Scientist: The target is a Fur family ferric uptake transcriptional regulator from Taibaiella: MKGEEDILQQHGLKNTKLRKAVLSVLIHAEKGLSHQDLSRALDVDFDRVTLFRTLHSFEDAGILHKIIDPNGTAKYAYSAADEADKDHCHAHFICLKCEEVFCLEDSFPLKDVKVPRGFKKNTLDVQVKGICKECNN
The starting binder is a nanobody: EVQLVESGGGLVQPGGSLRLSCTASGMIYGNNVMGWYRQAPGNQRELAATIARPGVTLYADSVKGRFTISRDKNTVYLQMNSLKPEDTAVYYCHLRQLGFTRPGDHYWGQGTQVTVSS

The predicted pose of the binder on its target:
């Protein structure tokens, strides 16, 4: 568990039992996990608000990547995910056949999207829906 | 298909240094983790280090403080300092491409030999 402690310390996060447990589960997961998946996998006591706060802090620190799957469920992964800043976003491709979500490498500048006068841009989320290579045989 | 090409192995004296590199090519998506595993004769393949992105790294206890993993897009490096005979192994580059609805894929290089010997 020393690796998890080092990641937390490097990002200014206090080493708690819950934080270490959540990070360990995500590092070893075979796929992205929902909040419910994490609740089932954790061996430590926690309340739901504390788990939500933990996931948000990890996402804000850049330790986790979050996506919304085709069913509207948030999934979290320990990965080299999207490093988009406020001036850019990375697109996600959603396959309509297998429902897999792919994090695309291309980023898109927020300046390329025009909004009406008096509107203020905060974020850009881009989803491309189609058929992935494996399904488009 | 994803392919991983390693380089940088060789023979070095104890206390010496080597730098391994690995470049991944093919259909690589942004949700992935790269790393290095090693396998000594007669042993199971074991983790040496992983990197998701700069600052998000894991090291095996046996190499911590001596090895440094770094990454530039689809190229991963392992700087190995203060090498010991116990570091003798075939070192494999690894890429884990995470799925969100299905289990992701694992890709492995062919391996590069590191030998630490007097």
């Amino acid at each position: 568990m020393k690796g998890e402690e080092d990641i937390l310390q490097q990002h200014g996060l206090k080493n708690t039992k819950l934080r270490k447990a959540v990070l360990s589960v995500l590092i070893h997961a075979e796929k992205g996990l929902s909040h419910q998946d994490l609740s089932r996998a954790l061996d430590v006591d926690f309340d739901r608000v504390t788990l939500f706060r933990t996931l948000h802090s990890f996402e804000d620190a850049g330790i986790l990547h979050k996506i919304i799957d085709p069913n509207g469920t948030a999934k979290y992964a320990y990965s080299a995910a999207d490093e988009a800043d406020k001036d850019h976003c990375h697109a996600h491709f959603i396959c309509l056949k297998c429902e897999e979500v792919f994090c695309l490498e291309d980023s898109f500048p927020l300046k390329d999207v025009k909004v009406p006068r008096g509107f203020k841009k905060n974020t850009l989320d881009v989803q491309v829906k189609g058929i992935c290579k494996e399904c488009n045989n | 298909e994803v392919q991983l090409v390693e380089s940088g192995g060789g023979l070095v004296q104890p206390g010496g240094s080597l730098r391994l590199s690995c470049t991944a090519s093919g259909m690589i998506y942004g949700n992935n983790v790269m790393g290095w595993y090693r396998q000594a004769p007669g042993n199971q393949r074991e983790l040496a280090a992983t990197i998701a992105r700069p600052g998000v790294t894991l090291y095996a206890d046996s190499v911590k403080g001596r090895f440094t993993i770094s990454r530039d897009k689809n190229t991963v490096y392992l700087q190995m300092n203060s090498l010991k005979p116990e570091d003798t192994a075939v070192y494999y580059c690894h890429l884990r491409q995470l799925g969100f609805t299905r289990p992701g894929d694992h890709y492995w290089g062919q391996g590069t030999q590191v030998t630490v010997s007097s």
Where does it sit?

Colleague: Numbering each chain sequentially, the binder's CDR3 lies against the target's strands around Ile67, Ala77 and Glu100. CDR1 meets the target's Phe102 and Cys103, while CDR2 reaches its Tyr78 and Ile27. All structures and binding effects here are computed rather than measured.

Scientist: Does Asn31Leu + Leu58Asn + Gly99Tyr weaken binding?

Colleague: Yes, it is predicted to. Originally, binder Asn31 touches target Cys103, binder Leu58 rests on target Ile7 and Ile27, and binder Gly99 bonds backbone to backbone with target Gly32. Asparagine may suit that greasy isoleucine patch poorly, but the variant has no reliable pose to check.

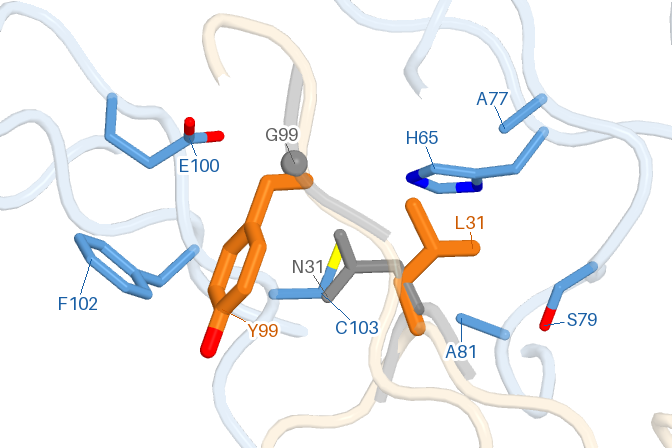
Asn31Leu and Gly99Tyr near target Ala77, Glu100 and Cys103, with old side chains gray, new ones orange and the target blue. Only one of the repeated predictions is pictured each time, with dashes for its possible hydrogen bonds; a bond that most other predictions lack is treated as absent in the text.

Scientist: Rank Val33Met + Pro54Gly against the baseline.

Colleague: The baseline is predicted to bind far more strongly. Its Val33, in CDR1, nestles against target Tyr78 and Ser79, while its Pro54 makes no lasting contact. The variant finds no dependable placement, leaving the cause open.

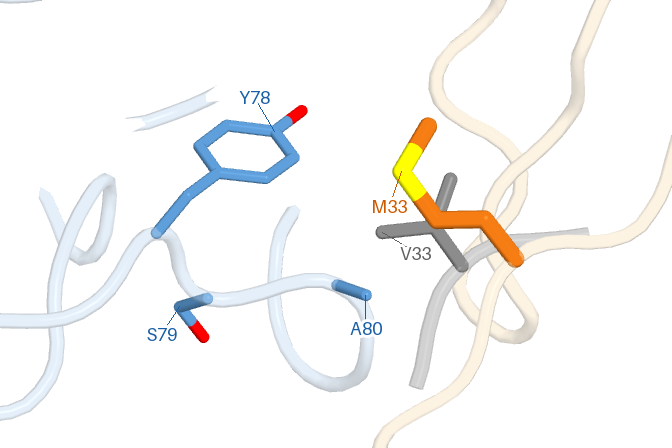
Val33Met beside target Tyr78, Ser79 and Ala80.

Scientist: Gain, loss or no change from Asn32Tyr + Pro54Gly + Leu98Ser?

Colleague: A predicted gain, with a shifted pose. Binder position 32 trades a backbone bond with target Ala80 for packing and hydrogen bonding on target Asp106. The binder's Gly54 backbone now bonds to target Lys2 and Asp82, perhaps freed by losing proline's ring. Its Ser98 bonds to target Glu30's backbone, which leucine only grazed. No single replacement can take the credit, and all three enter the baseline.

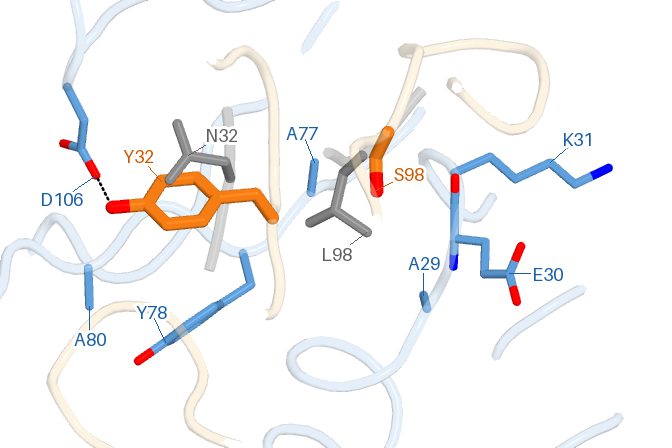
Leu98Ser and Asn32Tyr with target Glu30, Ala80 and Asp106.

Scientist: Can I order Arg96Pro + Phe100Met + Arg102Asn without losing binding?

Colleague: No, predicted binding drops sharply, with no credible pose. In the baseline's CDR3, Arg96 bonds to target Ala29's backbone, Phe100 sits against target Ile67, Ala77 and Val101, and Arg102 forms a salt bridge with target Glu134. Removing two positive charges beside target glutamates could be costly, as could losing the ring.

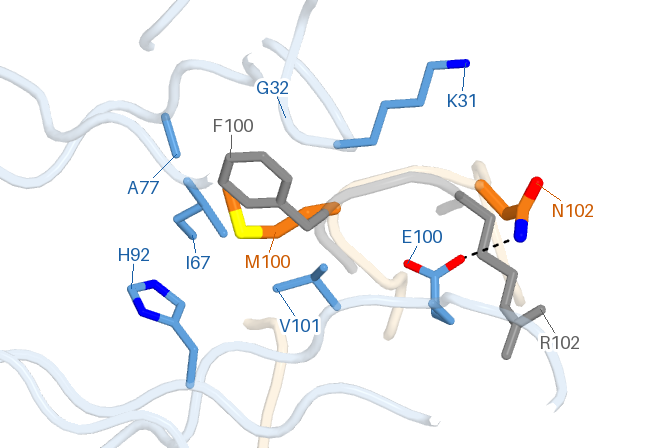
Phe100Met and Arg102Asn near target Ile67, Ala77 and Glu100.

Scientist: Does Ile28Phe + Ala52Pro + Phe100Ile make it a weaker binder?

Colleague: No, it is predicted to be about equivalent, so the baseline stays. The binder's Ile100 keeps phenylalanine's backbone bonds and much of its packing, suggesting another hydrophobic residue can serve here. Its Pro52 settles on target Ile27, and position 28 moves its backbone bond from target Ser107 to Glu105. Lost hydrogen bonds elsewhere may offset any benefit.

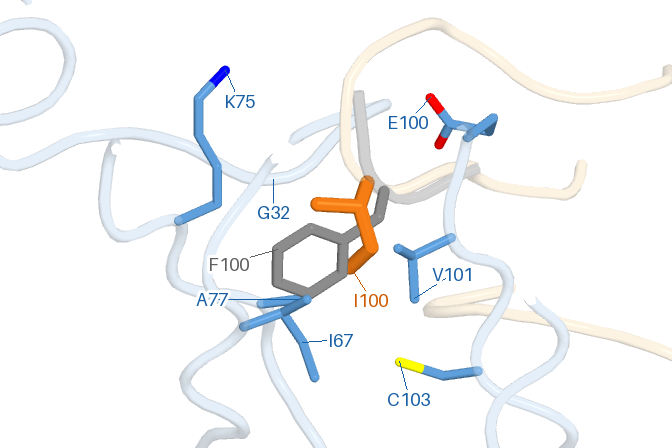
Phe100Ile among target Ile67, Lys75, Val101 and Cys103.

Scientist: Which binds more strongly, Arg53Ser + Ser98Tyr + Thr101Asn or the baseline?

Colleague: The baseline, by a wide predicted margin. Its Arg53, in CDR2, lies along target Tyr78 and Ser79 and pairs with Glu105 and Asp106; serine lacks that reach and charge. The binder's Ser98 and Thr101 bond to target Glu30 and Glu100, respectively. Without a trustworthy variant pose, the blame stays shared.

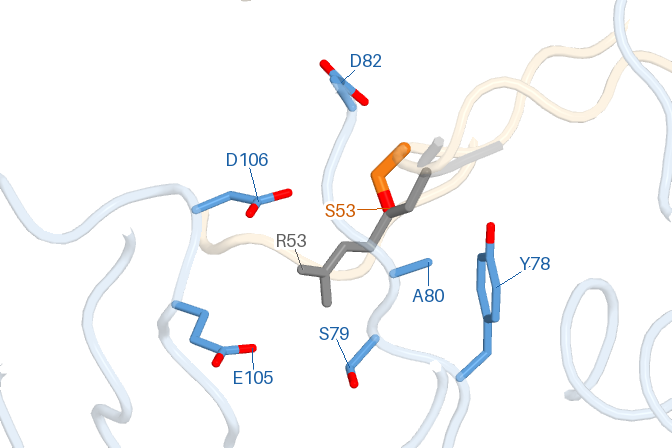
Arg53Ser laid onto the baseline pose, near target Tyr78, Glu105 and Asp106.

Scientist: Gain, loss or no change from Tyr29Asp + Thr101Ala?

Colleague: A large predicted loss. Binder Tyr29 packs against target Phe102, whereas aspartate holds no steady contact. Binder Ala101 gives up threonine's hold on target Glu100. The pose shifts, and binder Gly30 loses its backbone bond to target Cys103. Both replacements plausibly remove useful packing surface.

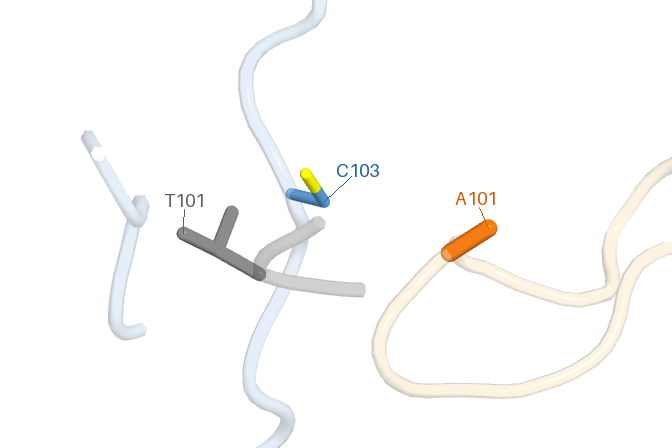
Thr101Ala near target Cys103, with the old binder laid onto the new pose.

Scientist: Is Asn31Trp + Tyr32Arg + Thr101Asn safe to order?

Colleague: No, binding is expected to fall steeply, and no convincing pose emerges. The binder's Asn31 bonds to the backbone of target Leu26, Ile27 and Ala29, a network bulky tryptophan probably cannot reproduce. Its Tyr32 and Thr101 contacts with target Asp106 and Glu100 are also at stake.

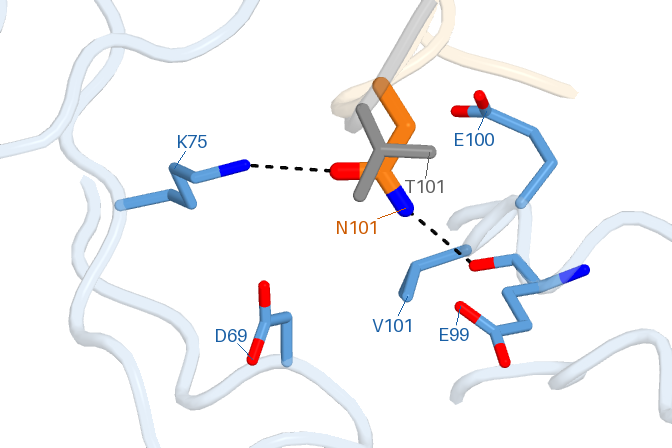
Thr101Asn near target Asp69, Glu99 and Glu100.

Scientist: Would Asn31Ser + Thr57Ser + Phe100Trp weaken it?

Colleague: Yes, greatly, in the prediction. Serine may be too short for binder Asn31's network, and tryptophan too large for binder Phe100's niche by target Ile67 and Ala77. Binder Thr57 bonds to target Lys2 through its backbone, which serine could also do. With no settled pose, these remain inferences.

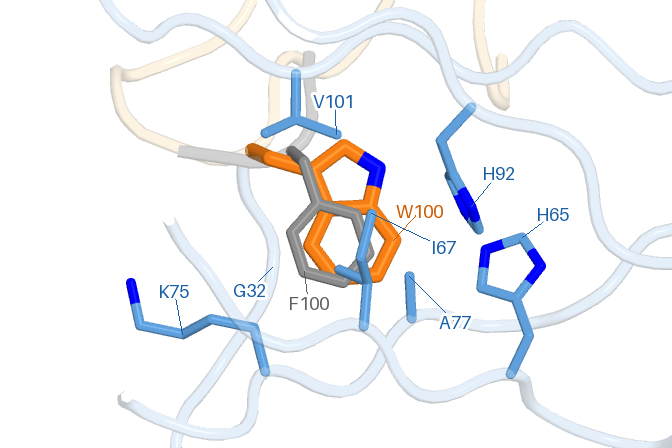
Phe100Trp among target His65, Ile67, Ala77 and Val101.

Scientist: How does Val33Met + Tyr59Asn + Thr101Leu rank against the baseline?

Colleague: The variant is predicted to be stronger and becomes the baseline. Binder Leu101 sacrifices threonine's side-chain bond to target Glu100 but keeps the backbone bond and adds packing on target Asp69 and Pro70. Binder Met33 lies on target Ile27 and His28, where valine only brushed Ile27. Its earlier failure came with a different starting pose, so context may matter. Binder position 59 touches target Met1 either way.

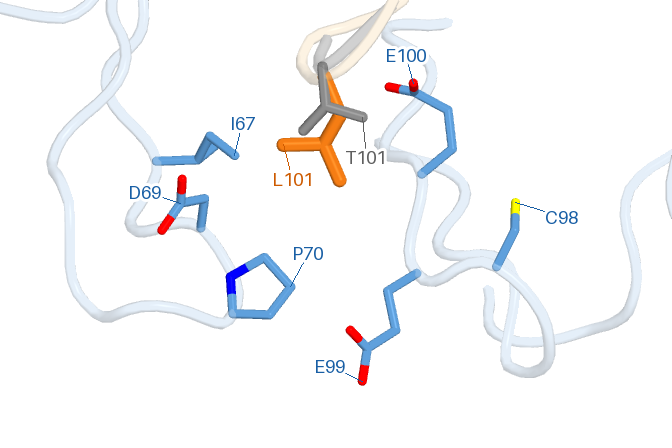
Thr101Leu with target Asp69, Pro70 and Glu100.

Scientist: Gain, loss or no change from Arg53Glu + Phe100Tyr + Pro103Lys?

Colleague: A heavy predicted loss, without a reliable pose. Replacing binder Arg53, which packs on target Tyr78, brings negative charge toward an acidic region. Tyrosine adds a hydroxyl to binder Phe100's largely nonpolar niche, and lysine replaces a proline resting on target Lys31, risking repulsion. Any could contribute.

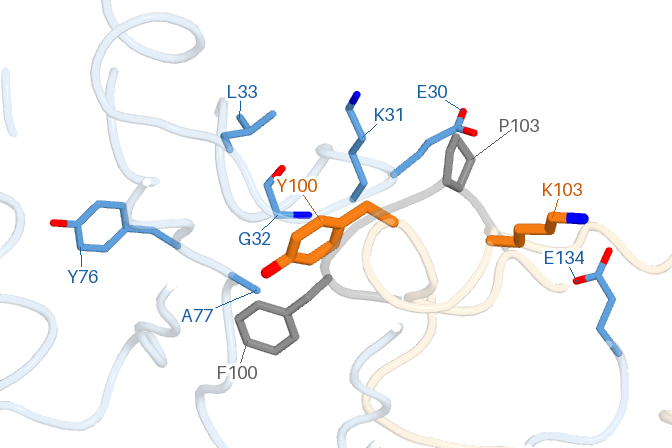
Phe100Tyr and Pro103Lys laid onto the baseline pose, near target Lys31, Gly32 and Ala77.

Scientist: Can I order Ile28Phe + Tyr107Asp without worrying?

Colleague: Yes, binding is predicted to improve, and both are carried forward. Binder Ile28 hardly reaches target Glu105, but phenylalanine packs against it and bonds backbone to backbone. Binder position 107 has no steady contact before or after, though binder Asp105 gains a salt bridge with target Lys133. Ile28Phe also appeared in an equivalent variant, so it may not act alone.

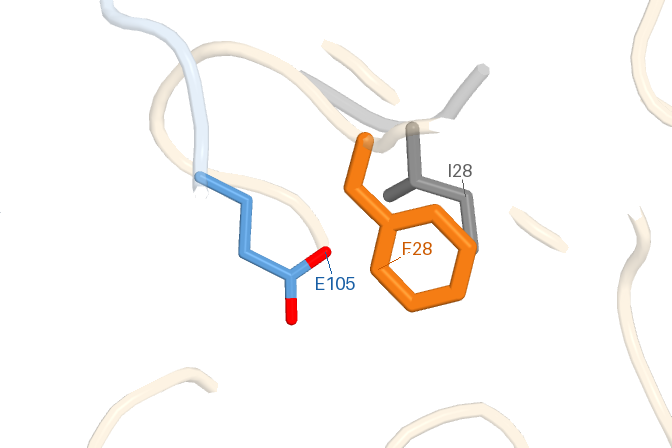
Ile28Phe beside target Glu105.

Scientist: Is the binder weaker with Tyr29Phe + Gly54Ser + Gly55Leu?

Colleague: Yes, much weaker by prediction. Binder Phe29 still packs on target Phe102. However, binder Ser54 touches target Tyr78 instead of making glycine's backbone bond to Lys2, and binder Leu55 finds no stable partner. Binder Asn31 also loses two hydrogen bonds. The glycines may permit a CDR2 turn that side chains disturb.

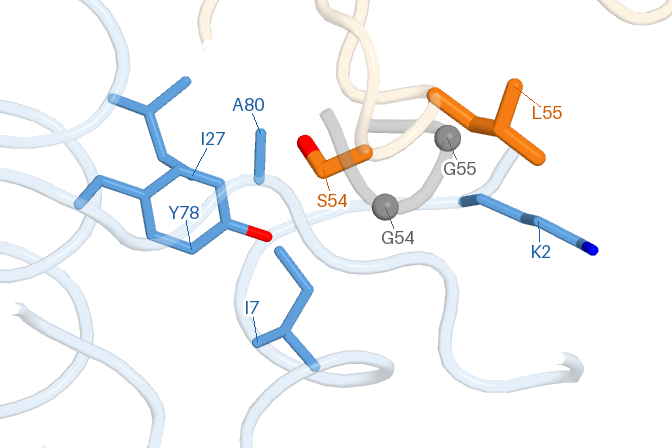
Gly54Ser and Gly55Leu near target Lys2, Ile27 and Tyr78.

Scientist: Rank Gly54Phe + Asp105Leu against the baseline.

Colleague: The baseline is far stronger in the models, and the variant lacks a dependable pose. Phenylalanine could crowd the turn where binder Gly54 bonds to target Lys2, while leucine cannot replace binder Asp105's salt bridge with target Lys133.

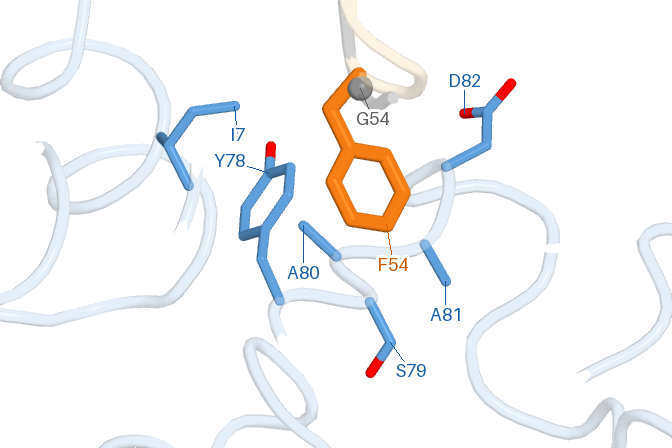
Gly54Phe laid onto the baseline pose, near target Ile7, Tyr78 and Ala80.

Scientist: Gain, loss or no change from Tyr29Lys + Phe100Ile + Leu101Ala?

Colleague: A large predicted loss, with no credible placement. Binder Ile100 was tolerated earlier, so suspicion falls more on losing binder Tyr29's ring against target Phe102 and binder Leu101's reach to target Asp69 and Pro70. That echoes Tyr29Asp + Thr101Ala, without separating the two positions.

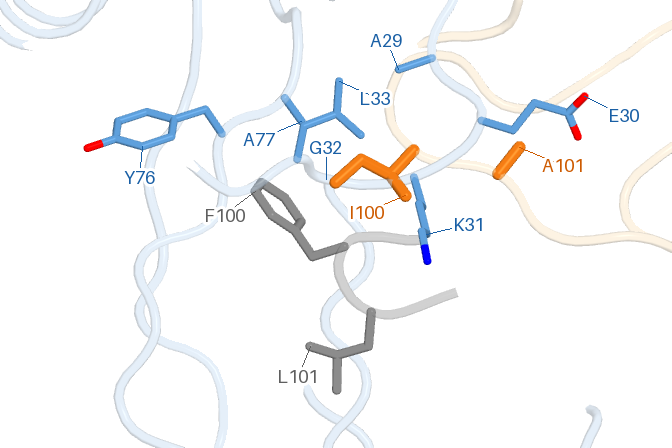
Phe100Ile and Leu101Ala laid onto the baseline pose, near target Gly32, Tyr76 and Ala77.

Scientist: Which design comes out best?

Colleague: The one carrying Ile28Phe + Asn32Tyr + Val33Met + Pro54Gly + Tyr59Asn + Leu98Ser + Thr101Leu + Tyr107Asp: EVQLVESGGGLVQPGGSLRLSCTASGMFYGNYMMGWYRQAPGNQRELAATIARGGVTLNADSVKGRFTISRDKNTVYLQMNSLKPEDTAVYYCHLRQSGFLRPGDHDWGQGTQVTVSS
It is predicted to bind far better than the start, with moderate confidence in its interface.

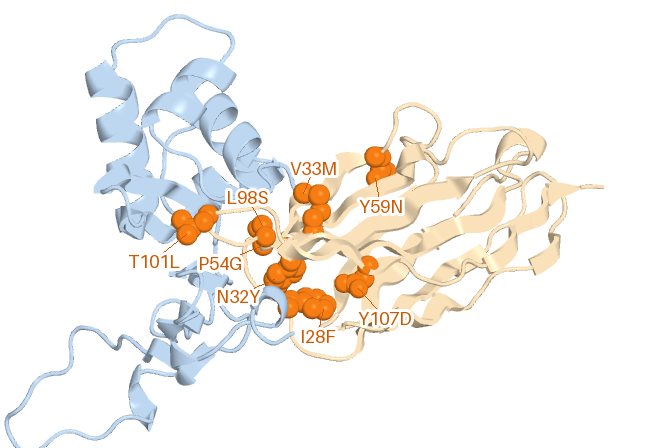
The final complex, target pale blue and binder pale orange, with changed side chains as orange spheres.

Scientist: What does this target want from a binder?

Colleague: The predictions favor hydrophobic packing supported by backbone hydrogen bonds. In CDR3, that means phenylalanine, or possibly isoleucine, at 100 against target Ile67 and Val101, and leucine at 101 reaching target Pro70. Binder Arg102 and Asp105 complement target Glu100, Glu134 and Lys133.

In CDR1, they favor aromatic rings at 28, 29 and 32 along target Phe102 and Glu105, Asn31 for bonding to the target's backbone, and Met33 on target Ile27. In CDR2, they favor Arg53 along target Tyr78 and glycines at 54 and 55.

They disfavor variants with charge at binder position 29, alanine or asparagine at 101, tyrosine or tryptophan at 100, or replacements of Asn31, Arg53 or Gly54. Since every variant combines replacements, each single-position preference remains an inference.